The starting design is a 63-residue minibinder of two helices, modelled against the UPF0235 protein AXK12_05840 from Opitutaceae.

Target sequence: MADLKKPASRDSAQQPHCLLTIKAVPNAPKSALVGWLGDALKVRLKSPPVDGKANAELCRFLAEILHLPRGAVTLATGAAAREKRVRIAGISLEQVGEKIAALLIANGQPAPP

Starting binder sequence: SKKEELRALITKYKNQIKMNEREEKINKEEVAKTGSESAALKAIHARATVKVLKEFLAEAEAQ

The two are predicted to dock like this:
């Protein structure tokens, strides 16, 4: 009776996820958080606004600053629009809000509205 | 001077905490009244911001 198909599934258990609304601004010299604009997170991206490059950079940048694995951030809607929604795995919306607030405050940015 | 800058930072954090606490309350009331998803998100962000500001304030006051 081989039980190798029964690994410690709790270690790979489904993580929470959330949707985050993004207002993306391409063609920046570096990718950076700008701040909250209503319920959307405004983000500058160091990418041209063509051929899905901004979308790829958005997902890469968010994963980096949230300290999440590659692939944890995927585009949910708005591939051709400046206002996008991303799906973020392994983190709750509250936890994302805390991480973003810490980054904005540490950089001297004003708190949300 | 560094002492004046620290006092100003502490005052800034305290004011931002009050602003975000009010923002959370207003948006929670809007959610209760209308079920607005946008208001729910704003309330979550405001609450998260208050939590983090209190941590920064505590660190600044410990200087």
């Amino acid at each position: 009776m081989a039980d190798l198909k029964k690994p410690a599934s709790r270690d790979s258990a489904q993580q929470p996820h959330c949707l985050l609304t993004i207002k993306a601004v391409p063609n920046a010299p570096k990718s950076a958080l700008v701040g909250w604009l209503g319920d959307a997170l405004k983000v500058r991206l160091k990418s041209p606004p063509v051929d899905g490059k901004a979308n790829a950079e958005l997902c890469r940048f968010l994963a980096e600053i949230l300290h999440l694995p590659r692939g944890a951030v995927t585009l949910a809607t708005g591939a051709a629009a400046r206002e996008k929604r991303v799906r973020i795995a392994g983190i709750s919306l509250e936890q994302v809000g805390e991480k973003i607030a810490a980054l904005l405050i540490a950089n001297g940015q004003p708190a949300p509205p | 001077s560094k002492k004046e800058e620290l006092r100003a930072l502490i005052t800034k954090y305290k004011n931002q905490i009050k602003m975000n606490e009010r923002e959370e309350k207003i948006n929670k009331e809007e959610v209760a009244k209308t079920g607005s998803e946008s208001a729910a998100l704003k309330a979550i962000h405001a609450r998260a911001t208050v939590k983090v500001l209190k941590e920064f304030l505590a660190e600044a006051e410990a200087q």

The binder's second helix lies along the target helix that runs from Leu93 to Ala106. Its early turns meet the target's Trp36, on a strand, and the loop residues Gly38 and Asp39. The binder's first helix contributes Tyr13, and the target's proline-rich tail lies alongside. All structures and effects on binding described here come from a prediction model, not from laboratory tests.

The first trial is Phe56Leu, late in the binder's second helix, where the ring rests against the target's Ile105 and Ala106. The predicted effect is unfavorable for binding. Leu56 reaches only Ile105, and the binder's Tyr13 loses its own contact with that residue, so the hydrophobic cover there may have loosened.

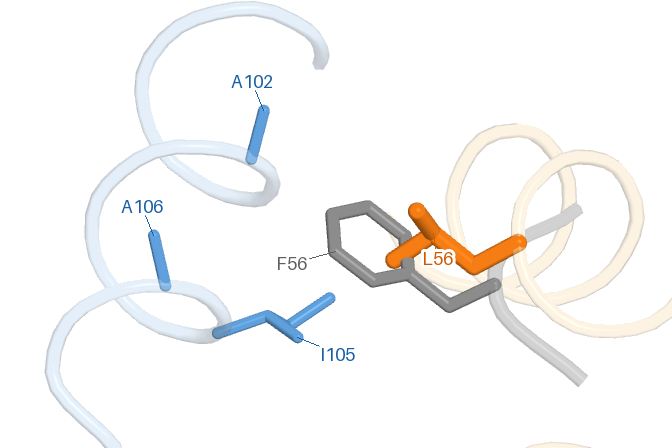
Phe56Leu near the target's Ala102, Ile105 and Ala106, with the old side chain in gray, the new one in orange and target residues in blue. Each close-up shows one of several predicted models, with close polar atoms joined by dashes; the description keeps to bonds found in a majority of the models.

Lys42Gln changes a second-helix residue that lies against the target's Gly38. In the model, it appears to boost binding. Gln42 touches both Gly38 and Asp39, and the binder's Gln16 gains the target's Pro110, while Phe56 loses Ala106. A shorter, neutral, polar side chain may fit this loop more closely. This variant becomes the best design so far.

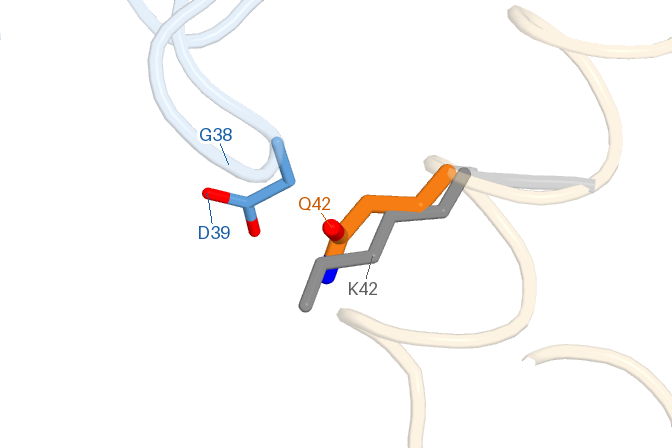
Lys42Gln beside the target's Gly38 and Asp39.

Gln42Leu/Phe56Trp replaces the glutamine at the target's Gly38 and Asp39 and the ring on its Ile105. In predicted binding, the variant is greatly impaired. Leu42 only grazes Gly38, while Trp56 spreads across Ile105, Ala106, Ala111 and Pro112. The binder settles differently, gaining contacts with the target's tail as its Val52 leaves Ala101. Tail contacts evidently do not compensate, though the two mutations' effects cannot be separated.

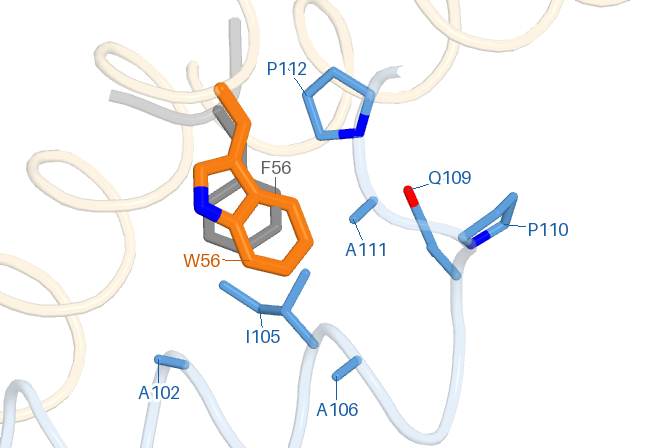
Phe56Trp among the target's Ile105, Ala106, Ala111 and Pro112.

Phe56Val puts a small branched side chain in place of the ring on the target's Ile105. The modelled interaction is essentially unaffected, and the best design so far keeps Phe56. Val56 merely brushes Ile105, so a large residue seems dispensable here. The contacts do not fully explain why leucine fared worse, though it was tried before Lys42Gln and also cost Tyr13 its contact.

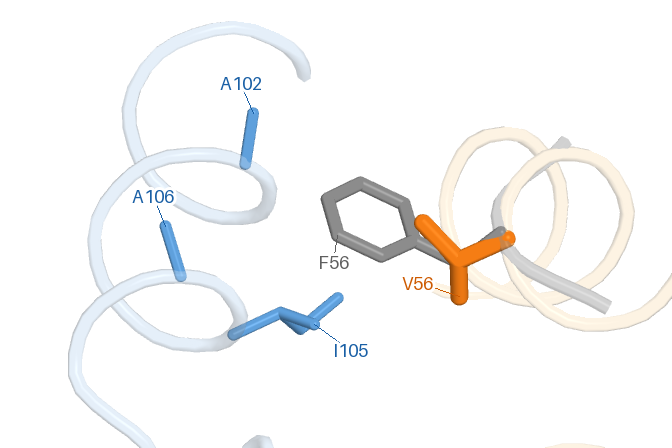
Phe56Val near the target's Ala102, Ile105 and Ala106.

Tyr13Asn alters the first-helix residue that leans on the target's Ile105. The computed effect on binding is strongly unfavorable. Asn13 makes no lasting contact with the target, probably because a short polar side chain can neither reach nor cover the isoleucine as an aromatic ring does.

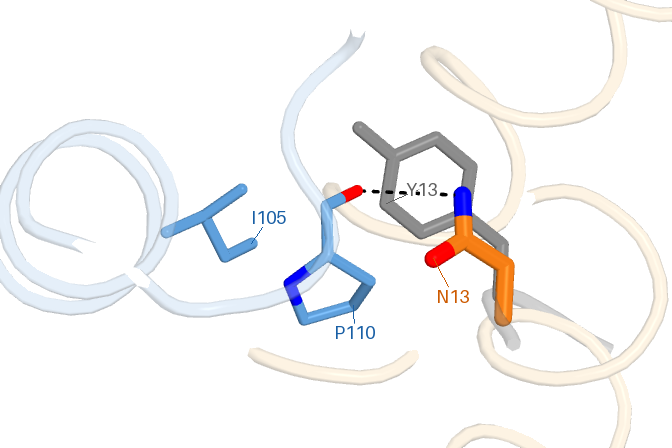
Tyr13Asn near the target's Ile105 and Pro110.

In Asn20Leu/Val52Lys, the first-helix asparagine only skims the target's Ala111 and Pro112, while the second-helix valine nestles among its Glu98, Ala101, Ala102 and Ile105. The pair is predicted to compromise binding severely. Leu20 stays clear of the target and Lys52 retains only Ile105. The binder moves, and its Ser38 loses a hydrogen bond to the target's Asp39. A long, charged side chain in a snug, largely nonpolar site is the likelier cause, though it is not tested alone.

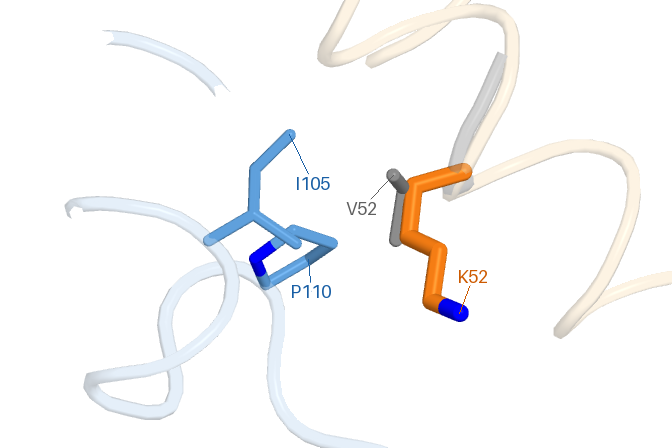
Val52Lys near the target's Ile105 and Pro110, with the old binder laid onto the new pose.

Val52Leu adds a single carbon to that same valine amid the target's Glu98, Ala101, Ala102 and Ile105. Modelled binding is badly impaired. The binder cannot be placed with any certainty, so no new contacts can be read. Since leucine is also hydrophobic, the site probably selects for size and shape, with the helices too close for a longer side chain.

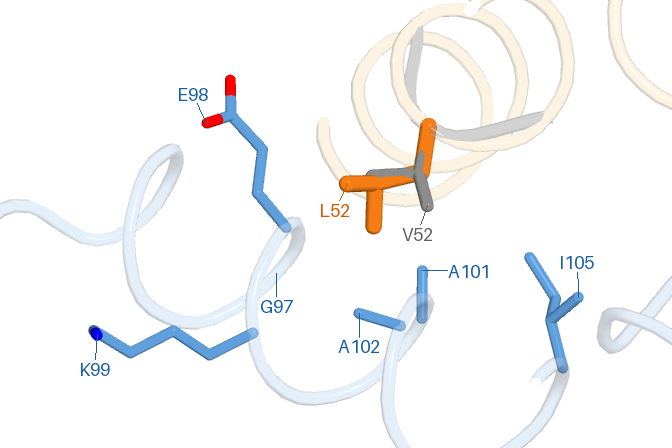
Val52Leu laid onto the earlier design's pose, near the target's Glu98, Ala101, Ala102 and Ile105.

Met19Phe/Ser38Leu changes a first-helix methionine in faint contact with the target's Pro113 and the second-helix serine that hydrogen-bonds to its Asp39. The predicted interaction suffers greatly. Phe19 rests on Pro113 and Leu38 on Asp39, but the hydrogen bond is gone and the binder's Gln42 comes off the loop. Leucine is plausibly a poor partner for a carboxylate, although Phe19 may share the blame.

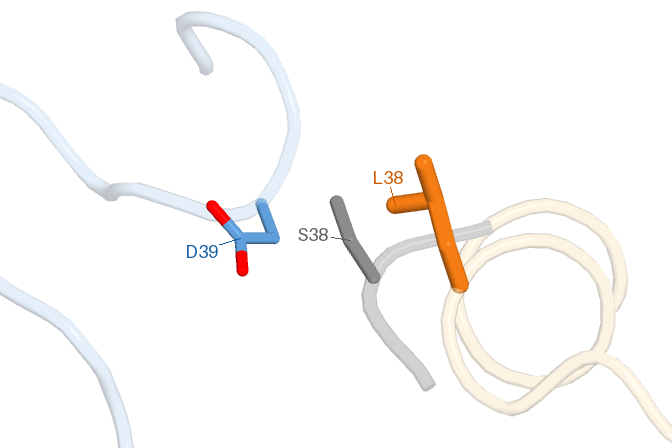
Ser38Leu beside the target's Asp39.

Gln42Arg places a positive charge where glutamine meets the target's Gly38 and Asp39. The effect is computed to be unfavorable for binding. Arg42 touches the same residues and forms no salt bridge, so the contacts alone do not explain the loss. Together with the original lysine, it suggests that long, positive side chains suit this spot less well than glutamine.

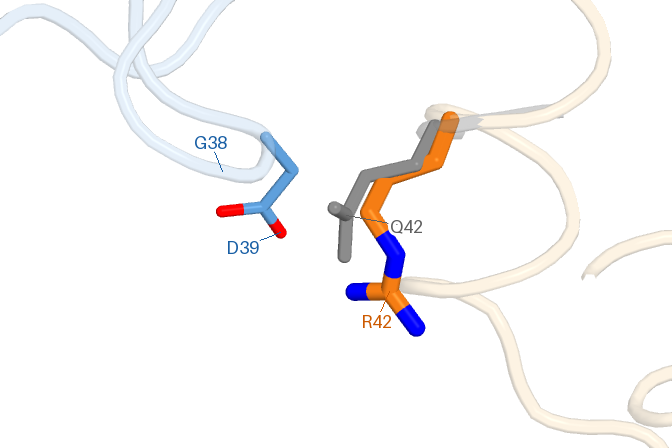
Gln42Arg beside the target's Gly38 and Asp39.

Thr49Ser removes a methyl group midway along the second helix, from a residue that touches the target's Ala111 in the best design so far. It appears to weaken predicted binding. Ser49 only brushes Ala101 and Ile105, while the binder's Gln16 loses Pro110 and its Ile44 loses Glu94. The methyl probably fills space that helps seat the helix.

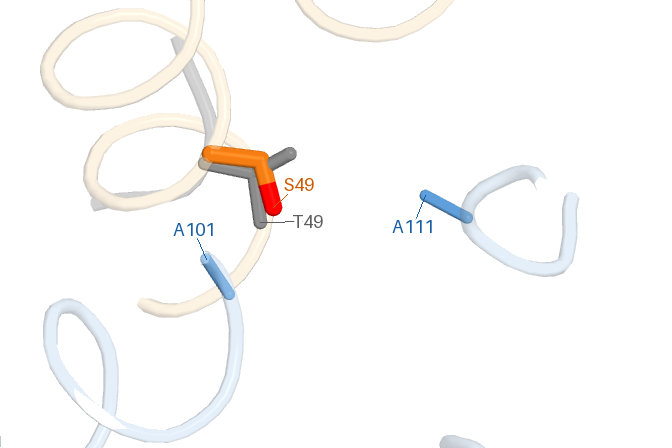
Thr49Ser near the target's Ala101 and Ala111.

Ser38Lys replaces the binder's hydrogen-bond donor to the target's Asp39. As modelled, the variant's binding is impaired. Lys38 lies against Asp39 with neither a hydrogen bond nor a salt bridge. Leucine lost the same bond, which suggests that a short, well-placed hydroxyl is worth more here than bulk or opposite charge.

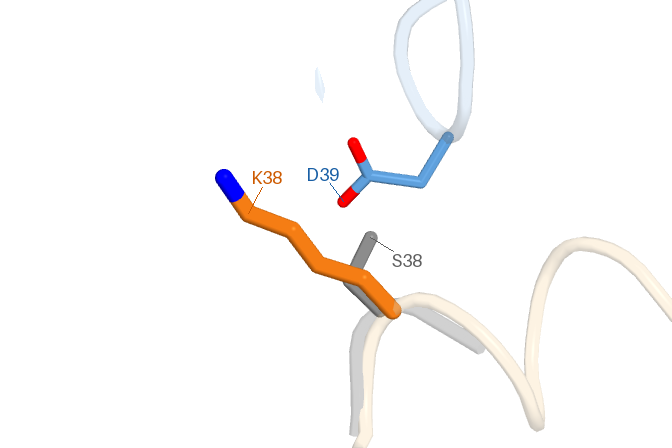
Ser38Lys beside the target's Asp39.

Tyr13Glu/Glu23Arg changes two first-helix residues, which contact the target's Ile105 and Pro113 respectively. The computed interaction suffers heavily. Arg23 hydrogen-bonds to the backbone of Pro112, but Glu13 has no stable hold on the target, and the binder's Gln16 and Ile44 lose Pro110 and Glu94. Given the Tyr13Asn result, losing the ring could be enough to explain this, while Arg23's own effect is unknown.

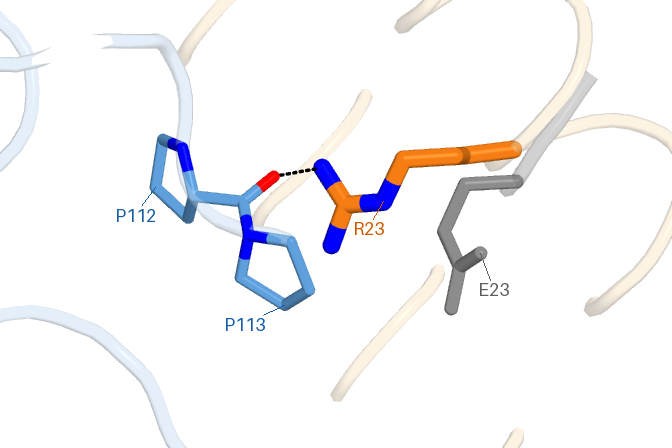
Glu23Arg near the target's Pro112 and Pro113.

Lys51Gln neutralizes a second-helix lysine that lies along the target's Glu98 and forms a salt bridge with it. The predicted effect on binding is highly unfavorable. Gln51 hardly reaches Glu98, and the binder's Gln16 loses Pro110. Lysine's length and charge probably both count, giving a close fit and an ion pair beside the hydrophobic center.

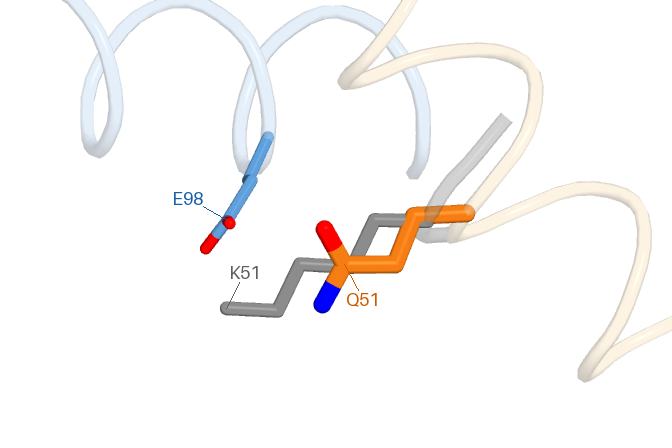
Lys51Gln beside the target's Glu98.

Gln16Met/Gln42His replaces a first-helix glutamine on the target's Pro110 and the glutamine at its Gly38 and Asp39. In the model, the pair appears to compromise binding sharply. Met16 has no persistent target contact, and His42 hydrogen-bonds to Asp39 but gives up Gly38. The lost contacts may outweigh the new bond, and either mutation could be responsible.

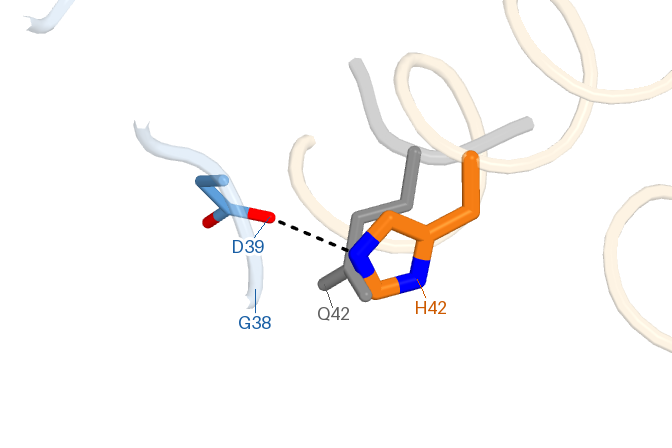
Gln42His beside the target's Gly38 and Asp39.

Asn20Phe/Leu41Val changes the asparagine that skims the target's Ala111 and Pro112 and a second-helix leucine that now touches only its Asp39. Predicted binding is improved. Phe20 makes no sustained target contact, whereas Val41 meets both Asp39 and Leu93. The compact valine may fit better between the target's loop and helix, or the phenylalanine may act within the binder, and the trial cannot tell which. Both mutations join Gln42 in the best design so far.

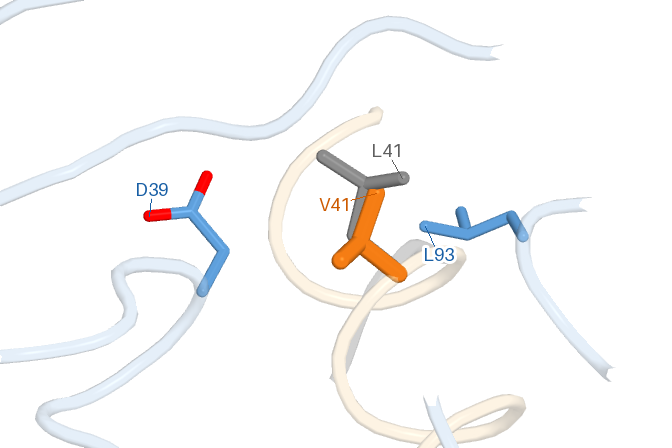
Leu41Val near the target's Asp39 and Leu93.

His45Leu alters the second-helix residue that sits against the target's Trp36 and Leu93. The modelled interaction benefits. Leu45 keeps Trp36 but not Leu93, and the binder's Phe56 gains Ala102, while its Ser38 fits less closely against Asp39. A fully nonpolar side chain probably suits the tryptophan's surroundings better than a polar imidazole. Leu45 is carried into the best design so far.

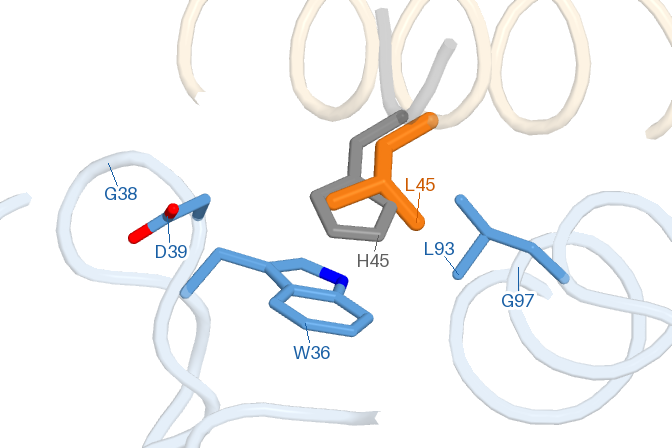
His45Leu among the target's Trp36, Gly38, Asp39, Leu93 and Gly97.

Arg47Ile removes a second-helix arginine that forms a salt bridge with the target's Glu94. The computed effect is about neutral for binding, and Arg47 is retained. Ile47 does not engage the target, so the bridge seems to add little, perhaps because it is exposed to water.

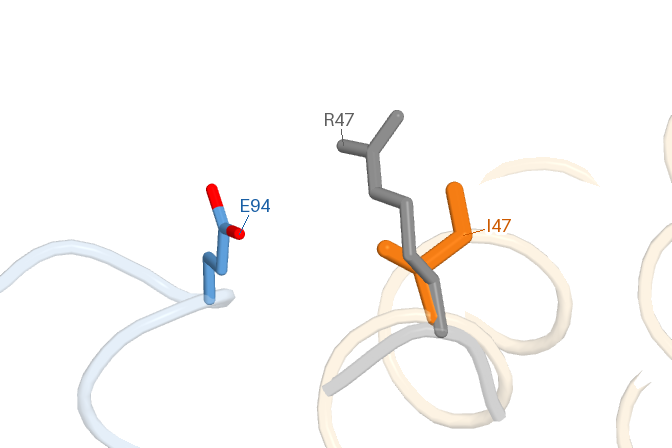
Arg47Ile near the target's Glu94.

Arg47Glu reverses the charge of that same partner of the target's Glu94. In the prediction, it appears to be roughly neutral, and Arg47 stays. Glu47 forms no regular target contact and can presumably point into solvent, avoiding repulsion. Unlike the binder's Lys51, this position seems indifferent to charge.

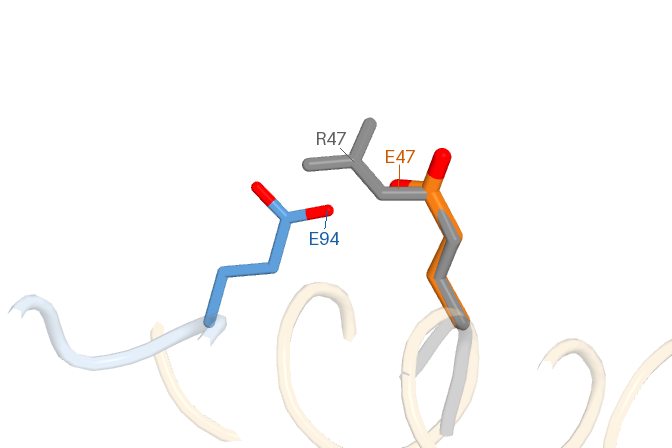
Arg47Glu near the target's Glu94.

The best design overall carries Asn20Phe/Leu41Val/Lys42Gln/His45Leu. Its predicted binding is far better than that of the starting design, and its interface is modelled with confidence.

Final binder sequence: SKKEELRALITKYKNQIKMFEREEKINKEEVAKTGSESAAVQAILARATVKVLKEFLAEAEAQ

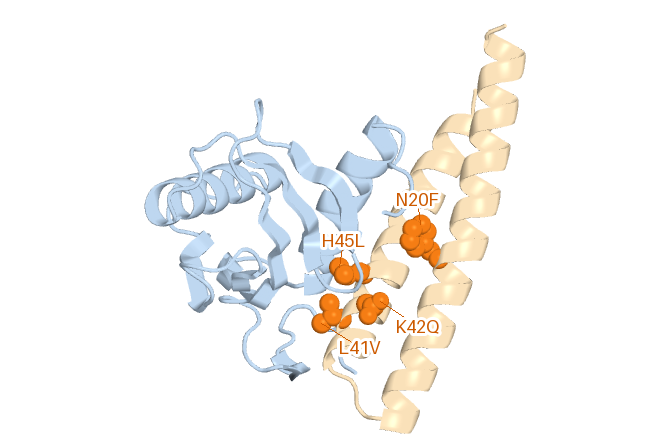
The whole final complex, with the target in pale blue, the binder in pale orange and the side chains that differ from the start as orange spheres.

The predictions favor a binder helix fitted closely along the target's helix. At the center, they favor the small, branched Val52 against the target's Ala101, Ala102 and Ile105, with threonine over serine at binder position 49. Binder position 13 seems to need a large side chain such as tyrosine to cover the target's Ile105, and Lys51 supplies the important salt bridge, to the target's Glu98. The binder's Ile44, Ala48 and Leu53 also line the interface but were never varied.

Toward the target's loop, the predictions favor the binder's Ser38 hydrogen-bonded to Asp39, the neutral Gln42 over Gly38 and Asp39, and the nonpolar Leu45 on Trp36. Val41 fits by the target's Leu93, though it was tested only together with Phe20. Binder position 47 is tolerant, and position 56 accepts phenylalanine or valine, although leucine fared worse.

The predictions argue against lengthening Val52, making Tyr13 small or charged, neutralizing Lys51, or placing long positive side chains at binder positions 38 and 42 simply because the target's Asp39 is near. They also give no reason to trade contacts on the target's helix or loop for new ones on its proline-rich tail.